# Antibody Fv variants against a Sua5/YciO/YrdC/YwlC family protein

The starting design is an antibody Fv that sits on a largely helical face of a Sua5/YciO/YrdC/YwlC family protein from the Parcubacteria group. All structures and binding effects here are computed, not measured.

Target: MLLEINTTNPEYPKIKQVVTKLKLGGVIVYPTDTIYGLGCDIFCAEAIDQIYKIKNKKATGFSFVCSDLKEIAKYAVVSDTAYRIMKRVLPGPYTFVFKATKLVPQRLIPEKKTVAIRIPDNTICLEIVKQLGHPIVSTSVNISSEPNYSDPMGIEKEFGNKVDLVINAGVLENEPSTVIDFTTDKPTLIRSGKGSIDFLDI

Starting design: VH: QVQLQQWGAGLLKPSETLSLTCAVYGGSLRGVYLSWIRQPPGKGLEWIGEIARNTPPDYNPSLKSRVTMSVDTSKNQFSLKVSSVTAADTAVYFCARQGDSDAKSLVWGKGTTVTVSS VL: QSVLTQPPSASGTPGQRVSISCSGSSSIIGLFSVWWYQQLPGTAPKLLIFEDDERPSGVPDRFSGSKSGTSASLAISGLRSEDEADYYCAALDIDLEARVFGTGTKVTVL

This is the structural model for those sequences.
Amino acid sequence: MLLEINTTNPEYPKIKQVVTKLKLGGVIVYPTDTIYGLGCDIFCAEAIDQIYKIKNKKATGFSFVCSDLKEIAKYAVVSDTAYRIMKRVLPGPYTFVFKATKLVPQRLIPEKKTVAIRIPDNTICLEIVKQLGHPIVSTSVNISSEPNYSDPMGIEKEFGNKVDLVINAGVLENEPSTVIDFTTDKPTLIRSGKGSIDFLDI
Amino acid sequence: QVQLQQWGAGLLKPSETLSLTCAVYGGSLRGVYLSWIRQPPGKGLEWIGEIARNTPPDYNPSLKSRVTMSVDTSKNQFSLKVSSVTAADTAVYFCARQGDSDAKSLVWGKGTTVTVSS
Amino acid sequence: QSVLTQPPSASGTPGQRVSISCSGSSSIIGLFSVWWYQQLPGTAPKLLIFEDDERPSGVPDRFSGSKSGTSASLAISGLRSEDEADYYCAALDIDLEARVFGTGTKVTVL
């Protein structure tokens, strides 16, 4: 199902509809400040398994979308350094990698016991997570090298039979998030992307 | 050895804007946190905010609506403004500098006494 | 209501051990490191302990910090008259979205 939501002023009834789908174990495509994400409730085992089937992947490349820093701290071991950086740059086009806490579902924990977390600068995305009351899974909606991954009409055509909802918030640019490793005391760059890294003094 | 020298007007009337400046000697403004902290007479310390180069400032939410911090890289200085002051803003105001990867590098200014008349 | 609570005062005679508690919640001491500051009368605070238990160069080893759960402690062994000061703990508070200082402890050397 393709659902159009206003990016600047999201319609509350439509956000509630998305949250209801997620609570029932739905898999959705939703906008971020980078690319469209494929996600579900982090606590819904069947939905997580469905995403693995769609991606034809084992537990790699998944992240959590959180609504604020307090929610991040439930699922990640956050150092003083990481908190001070995130306070200034989030919401924003970053993915931060942390040591996972015990609250992270086992299906989502890779061998290194880390968790990748985002707070995207996208009102639709953040309202969904706020109303759901806990994080959603985030992974890319990619078909190898095809431009229509950023177009919700193309996503609906390719993935519409595999997901419960595709949110149409317009065409997004295909520029990935900046990825920073916070698993140690010294933050390090994993991937250069949309987010500025001036705070790393590199 | 990094040293901080701070100055600004010490006596204000209610509704005026507090303006303080802190100069950094013997150290860079790169790779550091620059902070302001205040201490009302006979009371404890209150964090006002911090700023790092090329990022937005991080302000104490209790003060955010009235506080502006800025950095002047050409003068190696940073500053604090507090608008619409009242008697509750009477305090000693300290600046501080700390390396973003070097917690032990923290240094404080000597403080500036600010009194807001009744 | 996130508050870092310290006893208002502590005292000892020269050579004794004095301990100062700092109590908080899981949203502050439970998540973030505890810092300790010494403030001599009429002066700016000085960093005494960072990251729960680390000392900067120039701080004597008779000062030590520890943390367990939602409580932290500063210990001063071999108390000296120059240790008469105010002592503050501090930590980041995720609920208040701010750095928070403890209520302060005045140490008196008898």
């Amino acid at each position: 199902m393709l659902l159009e939501i206003n990016t600047t002023n999201p319609e509350y009834p439509k956000i509630k509809q998305v949250v209801t789908k997620l609570k029932l174990g739905g898999v959705i495509v939703y906008p971020t400040d980078t690319i469209y994400g494929l996600g579900c409730d982090i606590f819904c085992a069947e939905a997580i398994d469905q995403i693995y089937k769609i991606k034809n992947k084992k537990a790699t490349g998944f992240s959590f979308v959180c609504s604020d820093l307090k929610e991040i701290a439930k699922y990640a071991v956050v150092s003083d350094t990481a908190y001070r950086i995130m306070k200034r740059v989030l919401p924003g086009p970053y993915t931060f990698v942390f040591k996972a806490t015990k609250l992270v579902p086992q299906r989502l924990i890779p061998e290194k016991k880390t968790v990748a977390i985002r707070i995207p600068d996208n009102t639709i995305c953040l309202e969904i997570v706020k109303q759901l009351g806990h994080p959603i899974v985030s992974t890319s909606v990619n078909i190898s090298s095809e431009p229509n991954y950023s177009d919700p009409m193309g996503i609906e055509k390719e993935f519409g039979n595999k997901v419960d909802l595709v949110i149409n918030a317009g065409v997004l640019e295909n520029e990935p998030s900046t990825v920073i490793d916070f698993t140690t005391d010294k933050p390090t760059l994993i991937r250069s992307g949309k987010g500025s890294i001036d705070f790393l003094d590199i | 050895q990094v040293q901080l020298q701070q100055w600004g007007a010490g006596l204000l009337k209610p509704s005026e804007t507090l303006s303080l400046t802190c100069a950094v000697y013997g150290g860079s403004l790169r790779g550091v946190y620059l902070s302001w902290i205040r201490q009302p007479p006979g009371k404890g310390l209150e964090w006002i905010g911090e700023i790092a180069r090329n990022t937005p400032p991080d302000y104490n939410p209790s003060l955010k609506s009235r506080v502006t911090m800025s950095v002047d890289t050409s003068k190696n200085q940073f500053s604090l403004k507090v608008s619409s002051v009242t008697a509750a803003d009477t305090a000693v105001y300290f600046c501080a500098r700390q390396g973003d990867s070097d917690a032990k590098s923290l240094v404080w200014g000597k403080g500036t006494t600010v009194t807001v008349s009744s | 209501q996130s508050v870092l609570t310290q006893p208002p005062s502590a005292s000892g005679t020269p050579g004794q051990r004095v301990s100062i508690s700092c109590s908080g919640s899981s949203s502050i001491i439970g998540l973030f490191s505890v810092w300790w500051y010494q403030q001599l009368p009429g002066t700016a605070p000085k960093l005494l302990i960072f990251e729960d238990d680390e000392r900067p160069s120039g701080v004597p080893d008779r000062f030590s910090g520890s943390k367990s759960g939602t409580s932290a402690s500063l210990a001063i062994s071999g108390l000296r008259s120059e240790d008469e000061a105010d002592y503050y703990c501090a930590a980041l508070d995720i609920d208040l979205e701010a750095r928070v200082f403890g209520t302060g402890t005045k140490v008196t050397v008898l």

Binder residues carry H: (heavy) or L: (light), and target residues have no prefix. Numbering is sequential along each chain.

At the centre, H:Tyr33 lies against Arg84 and Arg88, and H:Glu50 forms salt bridges with both. H:Asp58 pairs with Lys87 and L:Asp95 with Lys70, while L:Phe32 and L:Leu92 cover Asp80 and Tyr83.

## 1. H:Y33H, H:R53H, L:R99Q

H:Tyr33 rests on the central arginines, H:Arg53 grazes Asp201, and L:Arg99 holds a like charge near Arg84. Following these substitutions, predicted binding is greatly reduced. The variant cannot be placed reliably, so contacts offer no explanation.

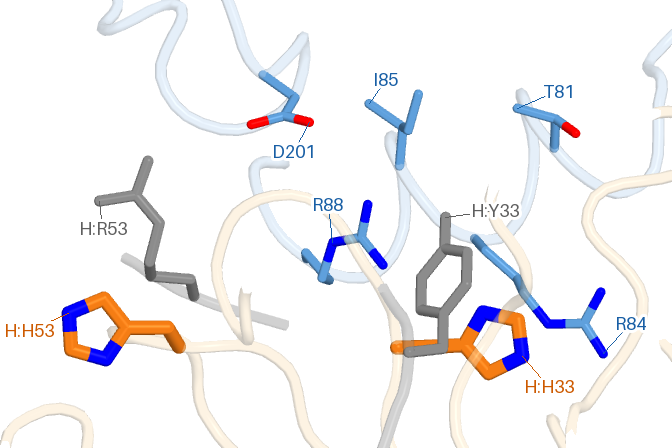
H:Y33H and H:R53H near Arg84, Arg88 and Asp201, with old side chains gray, new ones orange and target residues blue. In every panel, a dashed line is a polar contact in that particular model; the description keeps to bonds found in a majority of the models.

## 2. H:D100I

H:Asp100, in CDR-H3, only brushes Thr81 and Phe199. Following this substitution, the modelled complex shows improved binding, and the variant becomes the incumbent, the design that subsequent variants build on. H:Ile100 nestles against Ile85, Phe199 and Leu200, and H:Tyr33 gains a hydrogen bond to the Ile85 backbone. This hydrophobic patch probably suits isoleucine better than a carboxylate, which is costly to bury.

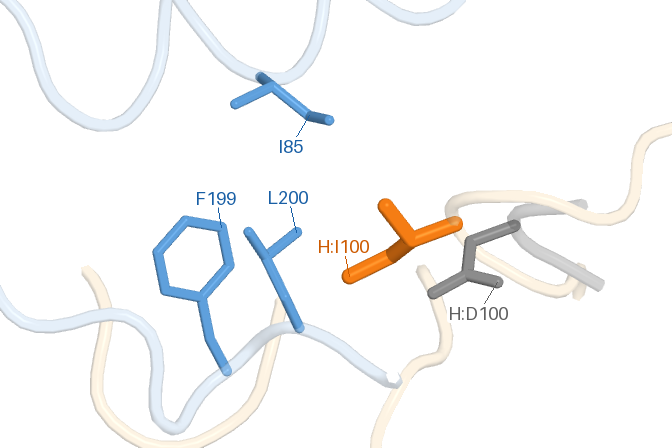
H:D100I beside Ile85, Phe199 and Leu200.

## 3. H:I100Y, L:E97L, L:R99F

H:Ile100 occupies that patch, the L:Glu97 backbone hydrogen-bonds to Lys87, and L:Arg99 neighbours Arg84. Introduce these substitutions and what you get is a predicted decline in binding. H:Tyr100 meets Asp201 instead of the patch, a plausible cost. L:Leu97 keeps the backbone bond, and L:Phe99 finds no lasting partner.

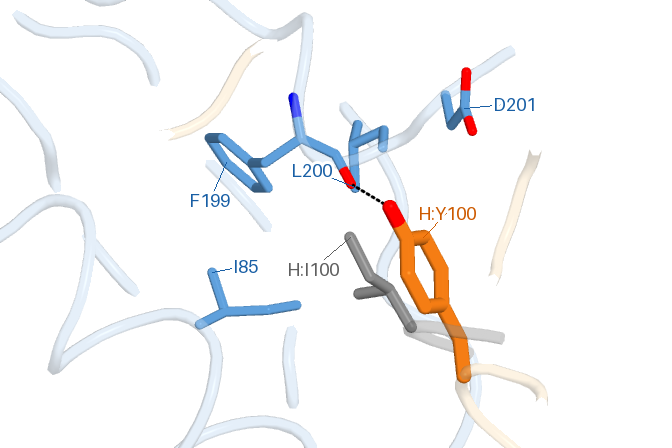
H:I100Y with Ile85, Phe199, Leu200 and Asp201.

## 4. H:A52E, L:F32W, L:L92W, L:D93V

L:Phe32 contacts Asp80 and Tyr83, and L:Leu92 contacts Asp80 and Arg84. H:Ala52 skims Arg88, as L:Asp93 does Tyr83. The prediction flags this variant as probably far looser than the incumbent. No dependable pose emerges. The tryptophans may crowd the helix, but no substitution is isolated.

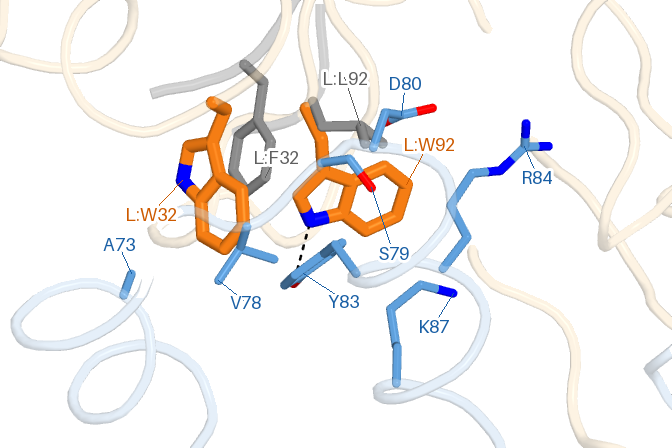
L:F32W and L:L92W around Asp80, Tyr83 and Arg84.

## 5. H:I51W, H:P56H, H:Q98W, L:I94M

H:Ile51 grazes Arg88, to which the H:Pro56 backbone hydrogen-bonds. H:Gln98 hydrogen-bonds to Arg84, and L:Ile94 leans on Lys70 and Tyr83. On this prediction, the substitutions would make binding weaker. H:Trp51 and L:Met94 keep similar contacts, whereas H:His56 and H:Trp98 touch their arginines without hydrogen bonds, which may explain the decline.

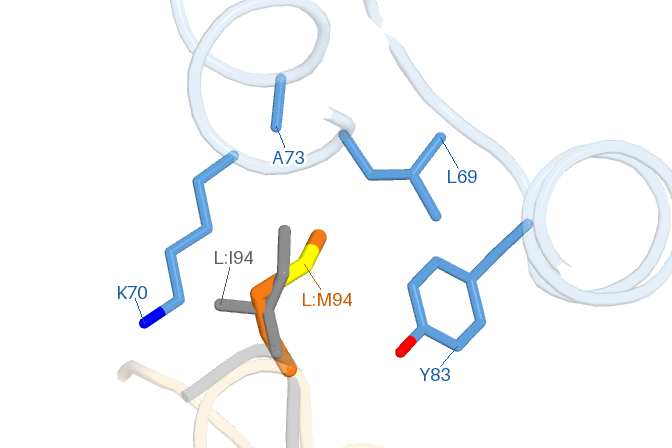
L:I94M beside Lys70 and Tyr83.

## 6. H:A52R, L:S33R, L:R99L

H:Ala52 lies at the edge of Arg88, the L:Ser33 backbone hydrogen-bonds to Asp80, and L:Arg99 is near Arg84. Following these substitutions, computed binding is sharply reduced. H:Arg52 reaches Phe199, L:Arg33 loses the Asp80 bond, and L:Leu99 makes no stable contact. Arg88 parts from H:Tyr33 and H:Glu50, suggesting that added bulk and positive charge disturb the fit on this basic face.

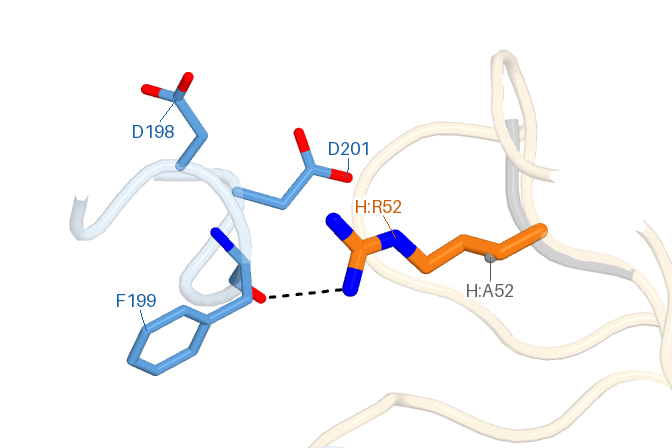
H:A52R near Asp198, Phe199 and Asp201, with the old binder laid onto the new pose.

## 7. H:Y33W, L:D95E, L:R99K

H:Tyr33 touches the central arginines and the Ile85 backbone, L:Asp95 pairs with Lys70, and L:Arg99 still neighbours Arg84. Following these substitutions, the complex shows improved predicted binding, and this variant is the new incumbent. H:Trp33 trades the Ile85 hydrogen bond for packing, L:Glu95 adds packing to its salt bridge, and L:Lys99 stays off the target. Broader ring contact and less repulsion may both contribute.

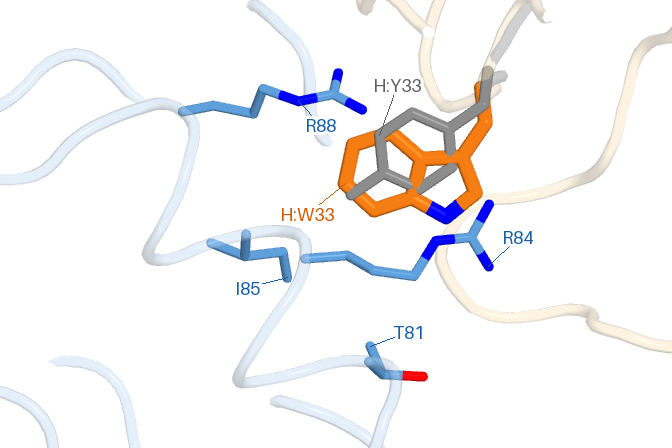
H:Y33W against Arg84, Ile85 and Arg88.

## 8. H:W33L, L:F32K, L:E95D

H:Trp33 spans Arg84, Ile85 and Arg88, L:Phe32 covers Asp80 and Tyr83, and L:Glu95 pairs with Lys70. Introduce these substitutions and you get a steep decline in modelled binding. H:Leu33 misses Ile85, L:Lys32 gains a salt bridge with Asp80, and L:Asp95 keeps its own. The new ion pair apparently cannot make up for the lost aromatic rings.

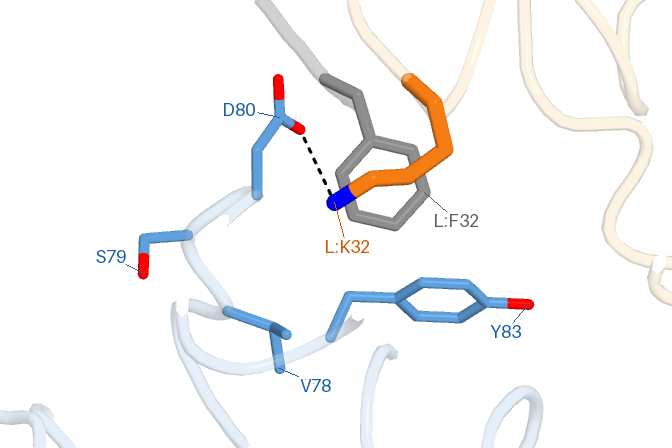
L:F32K beside Asp80 and Tyr83.

## 9. L:E97F

L:Glu97, in CDR-L3, hydrogen-bonds to Lys87 through its backbone. This variant is flagged in prediction as probably looser than the incumbent. L:Phe97 keeps that bond and adds packing against Tyr83 and Lys87, while H:Ala52 loses Phe199. A negative charge near Lys87 may be worth more than the extra contact.

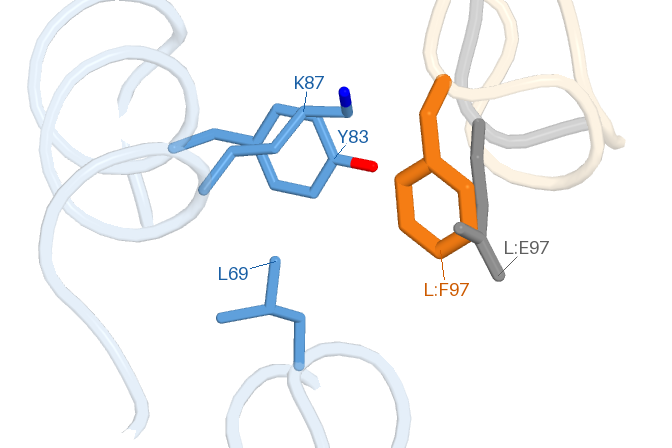
L:E97F with Leu69, Tyr83 and Lys87.

## 10. H:A52L

H:Ala52, in CDR-H2, now rests on Phe199. On this prediction, leucine would make binding essentially no different, so the incumbent stays. H:Leu52 also meets Phe199, and the H:Pro57 backbone gains a bond to Arg88. Lost polar contacts with Asp198 and lost packing against Leu200 may offset this.

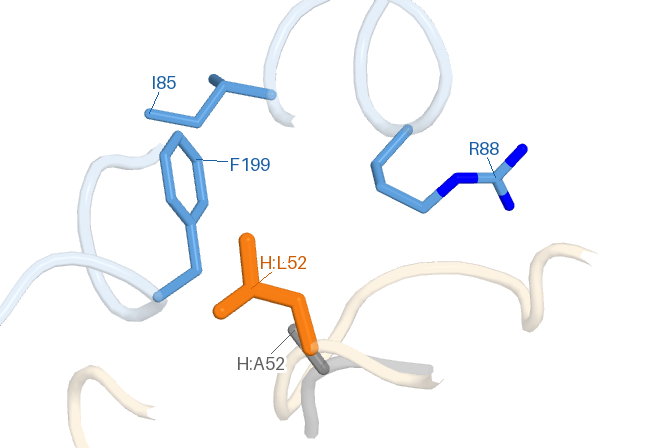
H:A52L among Ile85, Arg88 and Phe199.

## 11. H:T55W, H:S101W, L:E97F

H:Thr55 touches Arg88 and Phe199, H:Ser101 brushes Pro187, and L:Glu97 bonds to Lys87. Following these substitutions, predicted binding is reduced. H:Trp101 spreads over Thr81, Ile85, Phe182 and Pro187, but H:Trp55 gives up Arg88. Because L:E97F is unfavorable alone, the tryptophans' own effects remain unclear.

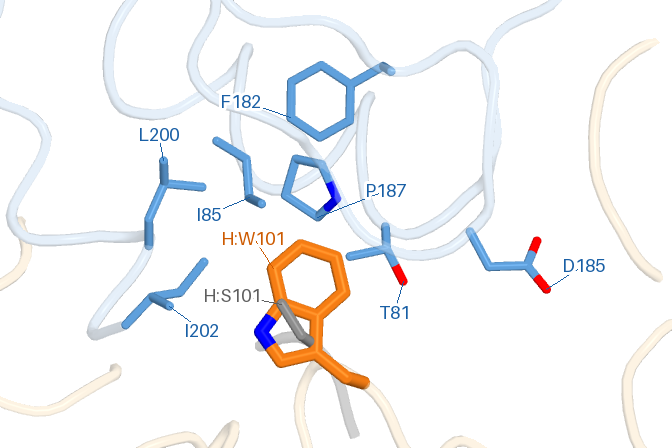
H:S101W with Thr81, Ile85, Phe182 and Pro187.

## 12. H:W33P, H:P56E, H:I100V

H:Trp33 covers the central helix, H:Pro56 grazes Arg88, and H:Ile100 fills the hydrophobic patch. Following these substitutions, the modelled complex shows severely impaired binding. Its pose is too uncertain to read contacts from, though replacing the central ring with proline could cost both packing and loop shape.

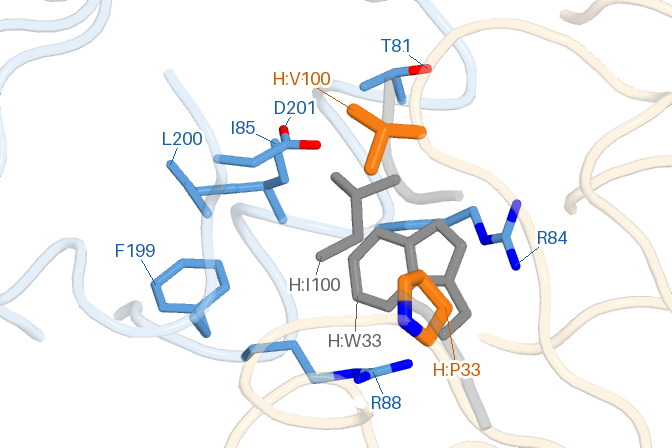
H:I100V and H:W33P near Arg84, Ile85, Arg88 and Phe199, with the variant laid onto the earlier design's pose.

## 13. H:W33F, H:A52L, H:R53L, L:E95D

H:Trp33 spans Arg84, Ile85 and Arg88, and H:Ala52 touches Phe199. H:Arg53 pairs with Asp198, and L:Glu95 with Lys70. Introduce these substitutions and what you get is a predicted improvement in binding, and a new incumbent. H:Phe33 retains the arginines, H:Leu52 contacts Arg88 and Phe199, H:Leu53 skims Phe199, and L:Asp95 keeps the salt bridge. Since H:A52L alone is neutral, any benefit from it probably depends on its companions, perhaps the smaller ring leaving room beside Arg88.

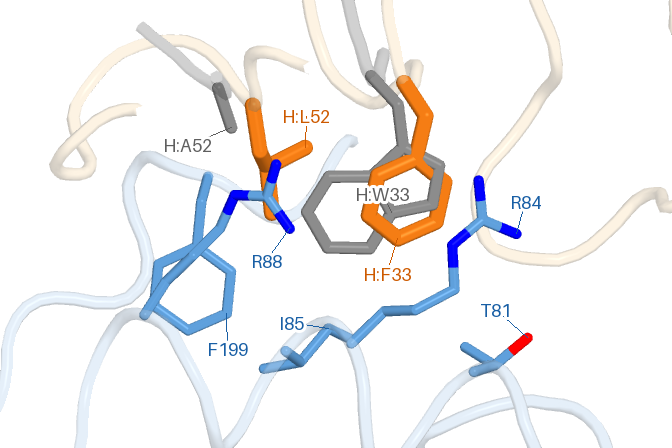
H:W33F and H:A52L with Arg84, Arg88 and Phe199.

## 14. H:I51F, H:L52V, H:L53F, H:Q98H

H:Leu52 sits against Arg88 and Phe199, which H:Ile51 and H:Leu53 respectively graze, and H:Gln98 hydrogen-bonds to Arg84. The prediction flags this variant as probably looser than the incumbent. H:Val52 adds Ile85, H:Phe53 meets Asp198, and H:Phe51 and H:His98 preserve the old contacts. The cost may be indirect, as H:Phe33 loses Arg88 and H:Ile100 loses Leu200.

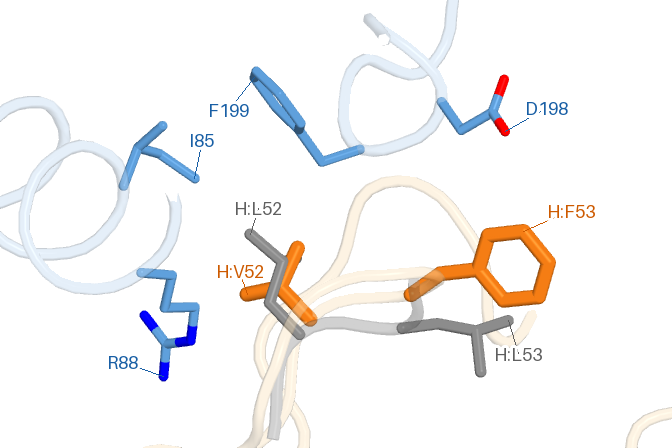
H:L52V and H:L53F with Ile85, Arg88, Asp198 and Phe199.

## 15. H:E50D, H:S101T, L:S33G

H:Glu50 pairs with Arg84 and Arg88, H:Ser101 touches Lys186, and the L:Ser33 backbone bonds to Asp80. On this prediction, the substitutions would leave binding about the same, and they are not kept. H:Asp50 preserves the salt bridges, L:Gly33 keeps the backbone bond, and H:Thr101 shifts to Pro187. Conserved polar contacts probably explain the tolerance.

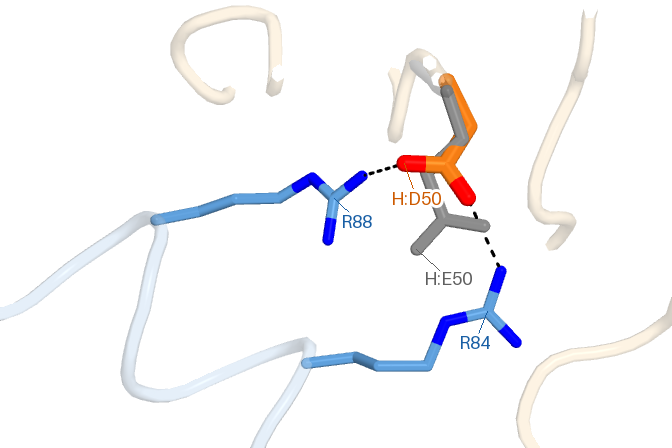
H:E50D with Arg84 and Arg88.

## What the predictions favor

Variant 13 is the best overall, with predicted binding far better than the starting design's. It differs from the start by H:Y33F, H:A52L, H:R53L, H:D100I and L:R99K.

Final design: VH: QVQLQQWGAGLLKPSETLSLTCAVYGGSLRGVFLSWIRQPPGKGLEWIGEILLNTPPDYNPSLKSRVTMSVDTSKNQFSLKVSSVTAADTAVYFCARQGISDAKSLVWGKGTTVTVSS VL: QSVLTQPPSASGTPGQRVSISCSGSSSIIGLFSVWWYQQLPGTAPKLLIFEDDERPSGVPDRFSGSKSGTSASLAISGLRSEDEADYYCAALDIDLEAKVFGTGTKVTVL

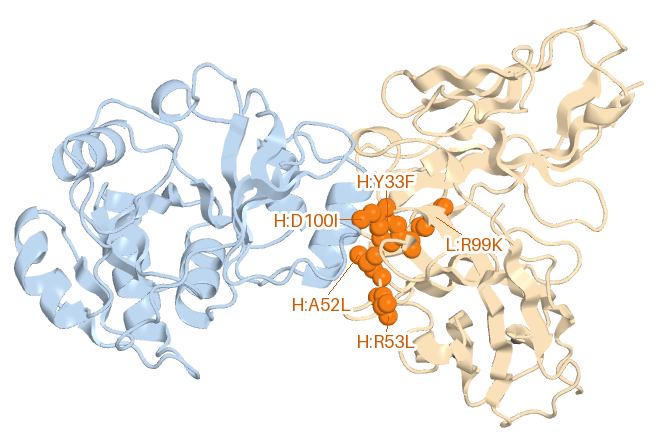
The final complex, with the target pale blue, the binder pale orange and side chains that differ from the start as orange spheres.

The predictions favor acidic side chains facing the target's basic residues: glutamate or aspartate at H:50 for Arg84 and Arg88 and at L:95 for Lys70, with H:Asp58 and L:Glu97 near Lys87. H:Gln98 adds a hydrogen bond to Arg84.

For packing, they favor phenylalanine, tyrosine or tryptophan at H:33 over the arginines, and L:Phe32, L:Leu92 and L:Ile94 around Asp80 and Tyr83. Isoleucine at H:100, facing the hydrophobic patch around Leu200, is the only gain traced to a single substitution. H:52 accepts alanine or leucine.

Avoid phenylalanine at L:97, despite its added contacts. Combined substitutions argue more tentatively against histidine, leucine or proline at H:33, a charge at H:52, and replacing L:Phe32, H:Gln98 or H:Ile100.